Redesigning a nanobody against a VIT domain-containing protein

The target is a VIT domain-containing protein from the Microgenomates group, and the chain used here may be a single domain of it. The binding site spans several strands and neighbouring loops, where hydrophobic side chains lie among lysines, glutamines and exposed backbone.

The target sequence is: MFIKQAVRQEIEVAGDGTITKTVTIDYRNPAPPSNCNLEAGELCLNGLYRDWVRLYVPQGSELIEATGAEIETKVYEDLGKTVFETFYGDQAPLRPEGTKQLTFKYKLPFKLEKGNDYQLLIQKQPGTYNPEYEVILNGQQEIFELTADRQLQLSR

The binder is a nanobody, and its starting sequence is: QVQLVESGGRLVQTGGSLRLSCAASGDTFSINTMGWFRQAPGKEREFVAAINWITRAKYYADSVAGRFTISRDNAKNTVALQMNSLKPEDTAIYYCAATNLVDDPVDMDYWGQGTQVTVSS

The predicted pose of the binder on its target:
Amino acid sequence: MFIKQAVRQEIEVAGDGTITKTVTIDYRNPAPPSNCNLEAGELCLNGLYRDWVRLYVPQGSELIEATGAEIETKVYEDLGKTVFETFYGDQAPLRPEGTKQLTFKYKLPFKLEKGNDYQLLIQKQPGTYNPEYEVILNGQQEIFELTADRQLQLSR
Amino acid sequence: QVQLVESGGRLVQTGGSLRLSCAASGDTFSINTMGWFRQAPGKEREFVAAINWITRAKYYADSVAGRFTISRDNAKNTVALQMNSLKPEDTAIYYCAATNLVDDPVDMDYWGQGTQVTVSS
């Protein structure tokens, strides 16, 4: 799969401990357009890309807003997590050299006690490119390439 | 294998206080988070509170924030839930729970058998 990803998490912890996250996923198809003739029956391998997107979040998280998807985001429970599921590329597929952005904003089902640091575990999915990852907590930024699972402890 | 044993559940009056305790035994080195859930009759089990074993960060459900306090006794692999200003809607079976996850206090791997808390008017 040639699709490159960049992920941005913005985390806001309110004074009362309420945690709101905005996850943005940028998809890039870096492949050049195919140099092939479909009408002559050639196989065109550098084509349009379509995929399901599933974001696994703590069970009980409440979706506030989702943008960039072609269908309404489904919310369901799986494996002790809440899942935000959508699809892109059916009506506007990700073309060679094209880009697509999906955004999910949601509230976590728990509050953080005052004076505590927010703890974040970012799990790398097997078989993916190493995405560029950006985490922002109340305006403080960290950027890295996600080559393995990563645990961050973020001050408020 | 981790075993969790709760204690302290009983009948209390509205406005009263109660302290629950949970002792962990077995392979406790794999535990990174411990906490409490509850299940009232006819309702789904819901998150109450959790504490991270390493950072000591504490998390609470909206319905109990400010009334309940979770704490850890480092010497005994024990977590406690101090419940103040109890209301009839706090009546439930309270379950101790634990996980090796550090950032998801609502996704638990191990569960106790539960202890009944009843809050009378």

Numbering runs sequentially along each chain and follows no antibody scheme. All structures and binding outcomes here are computer predictions, not measurements.

In the starting design, CDR2 and the framework just after it lie along the target loop from F110 to N116. CDR3 reaches the target's P58, Q59, K81 and F110, along with the strand from Q119 to L121. Each step makes one or more replacements in the parent sequence, meaning the best design so far, and is judged against it.

Step 1 is D107N, in CDR3. Its predicted affinity is improved over the parent sequence. The aspartate rests against target K81 and forms a salt bridge with it, whereas the neutral asparagine lies against target G80. Binder D104 also pairs with K81, so a second negative charge here may not repay the cost of shedding its water. D107N is carried forward.

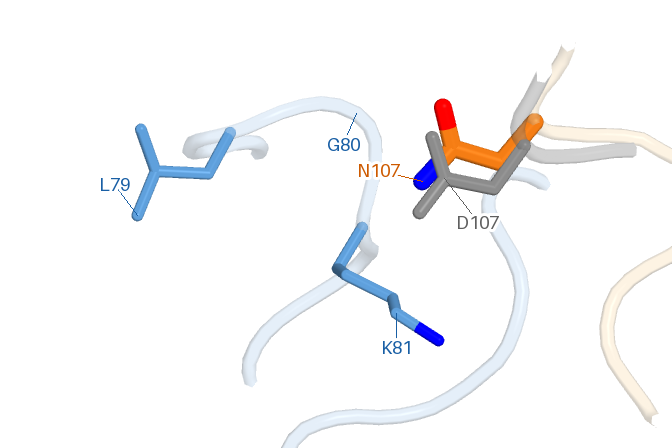
D107N is shown near target L79, G80 and K81, with the old side chain in gray, the new one in orange and target residues in blue. In every panel, a dashed line is a polar contact in that particular model; some don't hold up in repeat predictions, and the text doesn't count them.

Step 2 is V102I, in CDR3. According to the prediction, this variant binds about as well as the parent sequence. Valine touches target Q151, and isoleucine, one carbon larger, also reaches target L121. Elsewhere, binder K58 loses a salt bridge with target E113, so gain and loss may cancel. Valine stays.

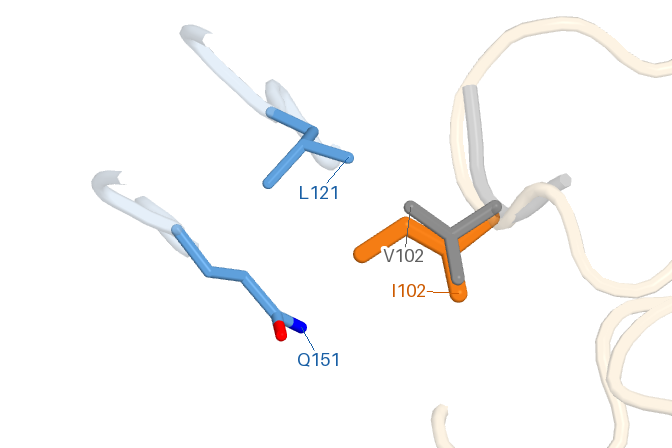
V102I is shown with target L121 and Q151.

Step 3 is N52S, in CDR2. Once it is made, the predicted interaction is severely undermined. The asparagine only grazes target Q119, yet with serine the binder cannot be placed reliably on the target. So faint a contact does not explain so large a loss, although a smaller side chain might support the binder's loop less well. The parent sequence is kept.

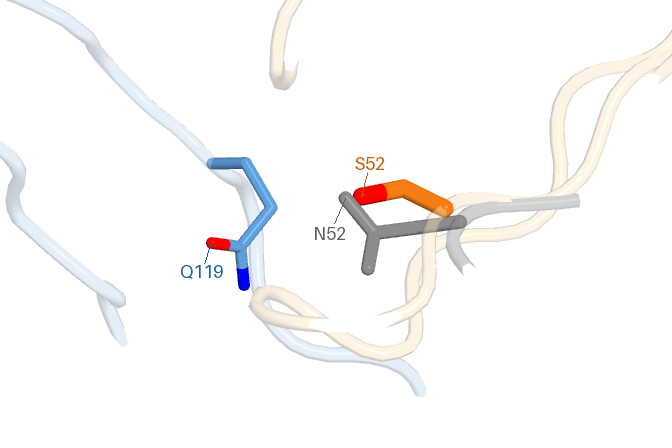
N52S is laid onto the earlier design's pose, beside target Q119.

Step 4 is K58V/D104T, in CDR2 and CDR3. Computed affinity is greatly diminished relative to the parent sequence. Binder K58 pairs backbone to backbone with target E113, forms a salt bridge with it, and makes a backbone hydrogen bond to target N116. Binder D104 lies against target P58 and forms a salt bridge with target K81. The variant lacks both charges and has no dependable bound structure, but the loss cannot be assigned to either replacement alone. Neither is kept.

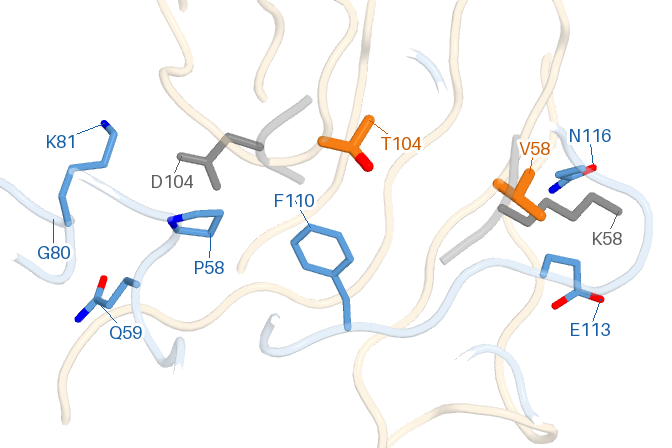
K58V/D104T is shown with target residues including P58, K81, E113 and N116.

Step 5 is A57S, in CDR2. The prediction has this variant binding better than the parent sequence. Serine keeps alanine's contact with target N116, and its hydroxyl adds a hydrogen bond to the backbone of target D117. Nearby, binder Y59 gains a hydrogen bond to the backbone of target Q119, and binder Y60 gains one to target E113. A small polar group seems to settle this whole stretch against the target. A57S joins the parent sequence.

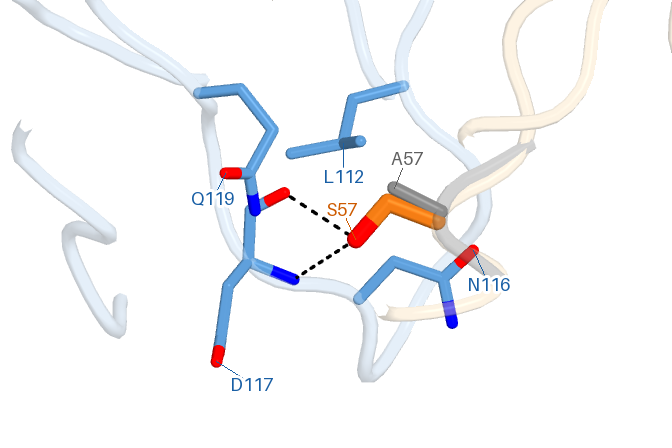
A57S is shown with target L112, N116, D117 and Q119.

Step 6 is D104N, in CDR3. With this replacement, the modelled interaction is much weakened. Aspartate touches target P58 and pairs with target K81, while the asparagine variant has no reliable placement. The two side chains are nearly the same shape, which points to the negative charge as the feature that matters. The same exchange is favourable at binder position 107, so two aspartates facing one lysine need not be equivalent. D104 stays.

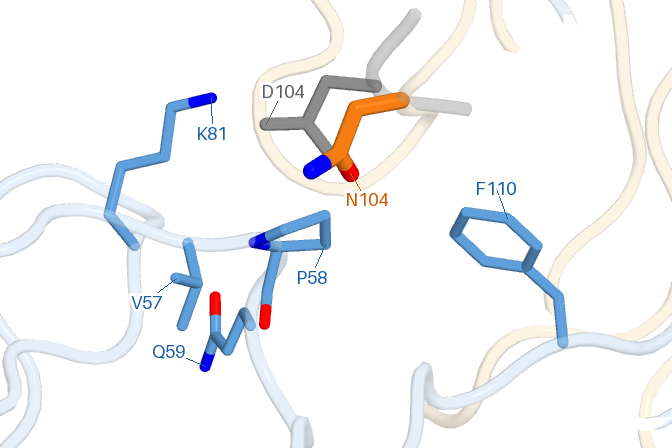
D104N is laid onto the earlier design's pose, among target V57, P58, Q59, K81 and F110.

Step 7 is R56G, in CDR2. Expected affinity rises above that of the parent sequence. Arginine and glycine alike only brush target N116, but the neighbouring binder residue T55 gains contact with target Q119. The benefit is probably indirect: glycine may let the loop adjust, or losing a positive charge may help near a lysine-rich site. R56G is carried forward.

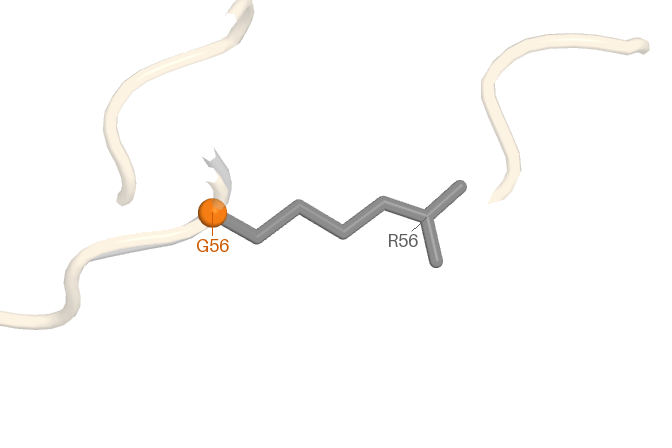
R56G is shown with no target residue close enough to be drawn.

Step 8 is D104Y. According to the prediction, the variant binds far worse than the parent sequence. A bulky neutral ring replaces the aspartate beside target P58 and K81, and no trustworthy bound structure emerges. Crowding may contribute, but loss of the salt bridge to K81 is the explanation that fits threonine, asparagine and tyrosine alike. The replacement is dropped.

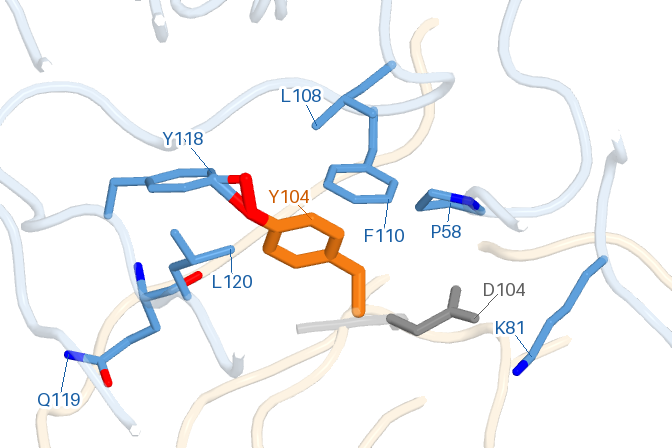
D104Y is shown with target residues including P58, K81, F110 and L120.

Step 9 is N52L/T99S, in CDR2 and CDR3. Once both are made, the predicted interaction is strengthened. Leucine settles against target Q119, which asparagine hardly reaches, and binder D103 also gains contact with that glutamine. Meanwhile, binder S57 loses contact with target N116, and binder K58 loses its salt bridge with target E113. Binder position 99 has no stable target contact before or after. Leucine's fuller packing is a plausible cause, consistent with the loss seen for the smaller serine, but an indirect effect of T99S cannot be excluded. Both are carried forward.

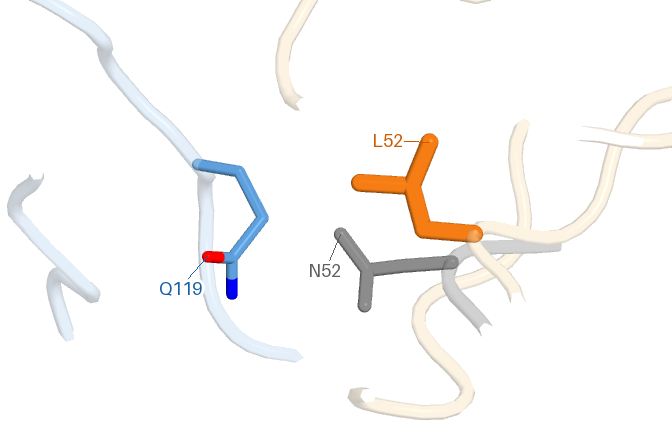
N52L is shown with target Q119.

Step 10 is V102I again, on the updated parent sequence. Predicted affinity is essentially retained. Valine by now touches both target L121 and Q151, and isoleucine touches the same residues, so the extra carbon seems to add little. Valine stays.

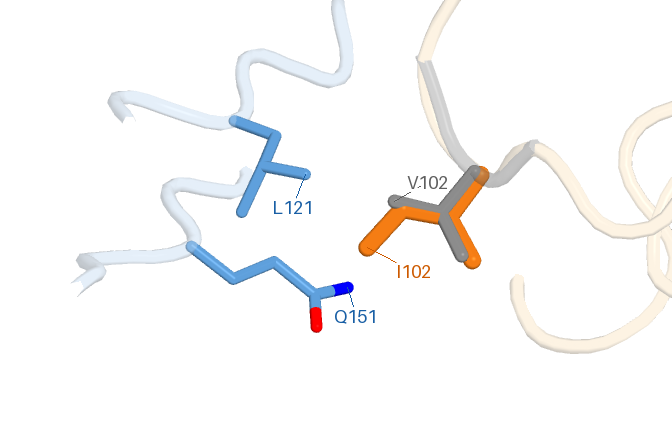
V102I is shown beside target L121 and Q151.

Step 11 is S57Q, in CDR2. This variant is predicted to bind far worse than the parent sequence. Glutamine gives up serine's hydrogen bond to target D117, reaches target L112, Y118 and Q119, and bonds to the backbone of Q119. Binder Y59 loses its own bond to that backbone, binder L52 loses contact with target Q119, and binder K58 loses its backbone bond to target N116. The longer side chain appears to make its contacts at its neighbours' expense. Serine stays.

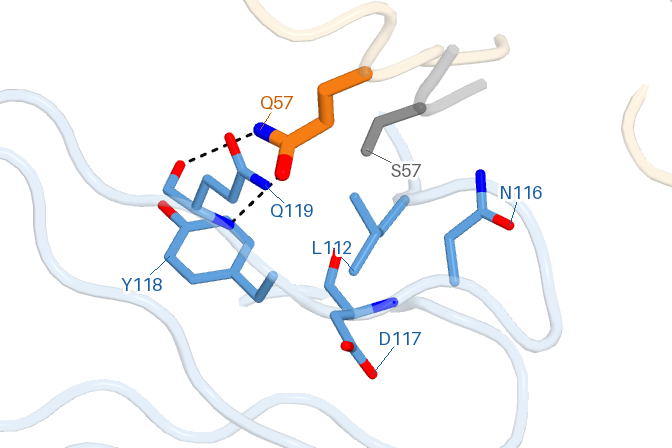
S57Q is shown with target L112, N116, D117, Y118 and Q119.

Step 12 is V106K, in CDR3. With lysine in place, the computed interaction is badly undermined. Valine nestles among target P58, Q59 and F110, whereas lysine lies against target P109 and F110, and the binder shifts. Binder T55 and D103 lose contact with target Q119, and binder N107 leaves target G80. A long, charged side chain probably cannot fit this compact, largely nonpolar spot. The parent sequence is kept.

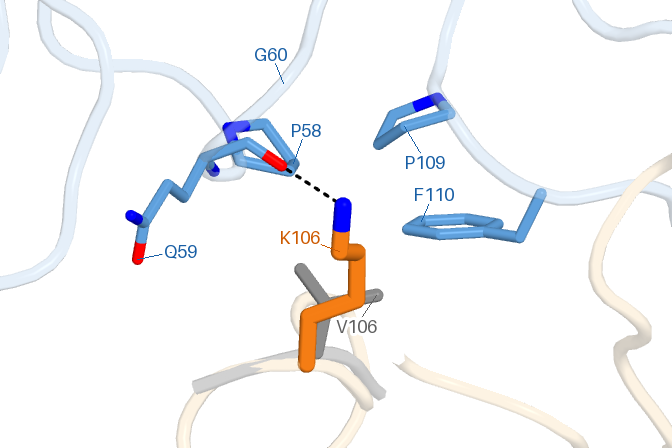
V106K is shown with target P58, Q59, G60, P109 and F110.

Step 13 is S57A, a return to the starting residue. Predicted affinity is diminished relative to the parent sequence. Alanine touches target N116 but has no hydroxyl to bond to the backbone of target D117. Binder Y59 loses its hydrogen bond to target Q119, and binder D103 loses contact with that residue. Together with steps 5 and 11, this suggests that the position needs both small size and a hydrogen-bonding group. Serine stays.

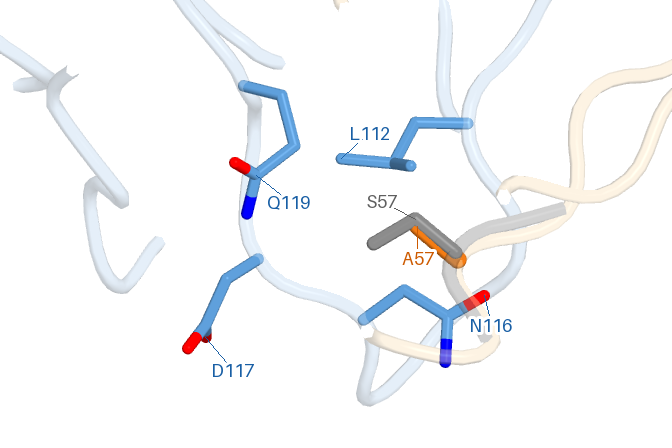
S57A is shown with target L112, N116, D117 and Q119.

Step 14 is S57A/N107D, which restores two starting residues. According to the prediction, this variant binds worse than the parent sequence. Alanine again trades the bond to target D117 for contact with target N116, while aspartate leaves target G80 and regains its salt bridge with target K81. Binder Y59 and Y60 lose their hydrogen bonds to target Q119 and E113 respectively, and binder T55 loses contact with Q119. S57A is unfavourable by itself, so the share of N107D is unclear, but the restored salt bridge does not rescue the design. Neither is kept.

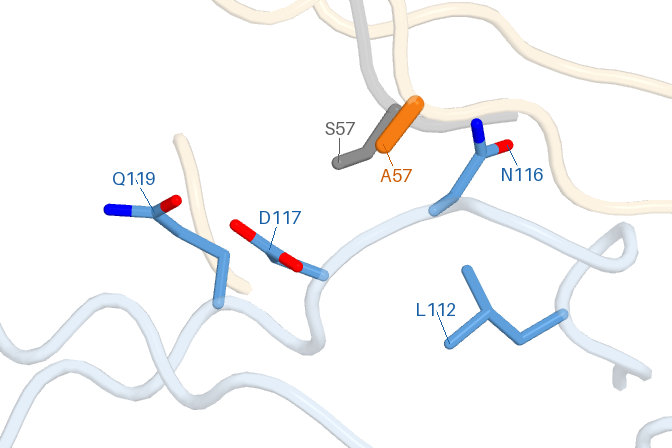
S57A, one replacement of the pair, is shown with target L112, N116, D117 and Q119.

Step 15 is Y59L, in CDR2. Once it is made, the modelled interaction is greatly weakened. Tyrosine lies against the hydrophobic target residues I19, F110 and L112 and hydrogen bonds to the backbone of target Q119. The leucine variant cannot be placed with confidence. Leucine is hydrophobic too, so the likely deficit is the ring's reach and flat surface, the hydroxyl, or both. Tyrosine stays.

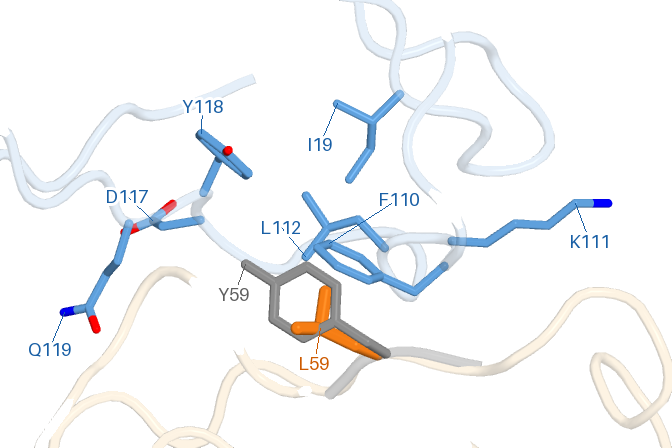
Y59L is shown with target residues including I19, F110, L112 and Q119.

Step 16 is T55S/D103S, in CDR2 and CDR3. Expected affinity falls far below that of the parent sequence. Binder T55 touches target Q119, while binder D103 runs along target Q119, L120 and L121 and hydrogen bonds to the backbone of L121. With both shortened to serine, no reliable complex is predicted. The hold on this strand is probably weakened, though the two effects cannot be separated. Neither is kept.

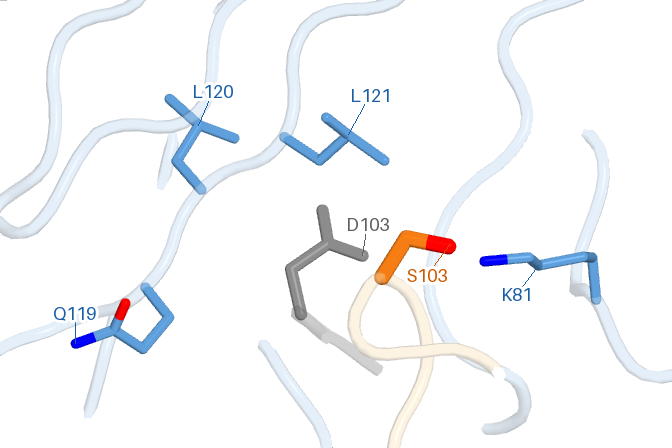
D103S is laid onto the earlier design's pose, near target K81, Q119, L120 and L121.

The best design overall is the one from step 9, which carries N52L/R56G/A57S/T99S/D107N. It is predicted to bind far better than the starting design, and its interface is modelled with confidence.

Its sequence is: QVQLVESGGRLVQTGGSLRLSCAASGDTFSINTMGWFRQAPGKEREFVAAILWITGSKYYADSVAGRFTISRDNAKNTVALQMNSLKPEDTAIYYCAASNLVDDPVNMDYWGQGTQVTVSS

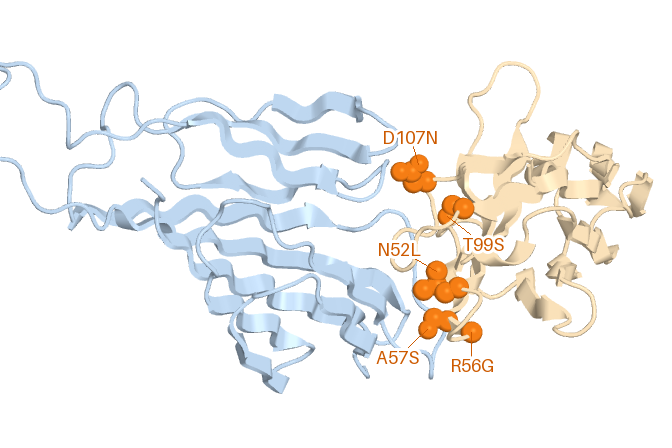
The final complex is shown with the target in pale blue, the binder in pale orange and the side chains that differ from the start as orange spheres.

For this target, the predictions favor a binder that surrounds target F110 with aromatic and compact nonpolar side chains, here F47, Y59, P105 and V106. They also favor hydrogen bonds to the target's backbone: from binder S57 to D117, K58 to E113, Y59 to Q119, Y60 to K111 and D103 to L121. Within that network, binder position 57 does best with a small hydroxyl-bearing side chain, and position 59 with tyrosine. Near target K81, the preferred arrangement is a negative charge at binder position 104 and a neutral amide at 107. Glycine is favored over arginine at binder position 56, leucine at 52 is favored when paired with serine at 99, and position 102 accepts valine or isoleucine.

The predictions argue against removing the binder's charge at 104, placing lysine at 106, using leucine at 59, shrinking 52 to serine, or changing 57 to glutamine or alanine. Binder T55, K58 and D103 are also best left alone, although the evidence for them comes only from paired replacements.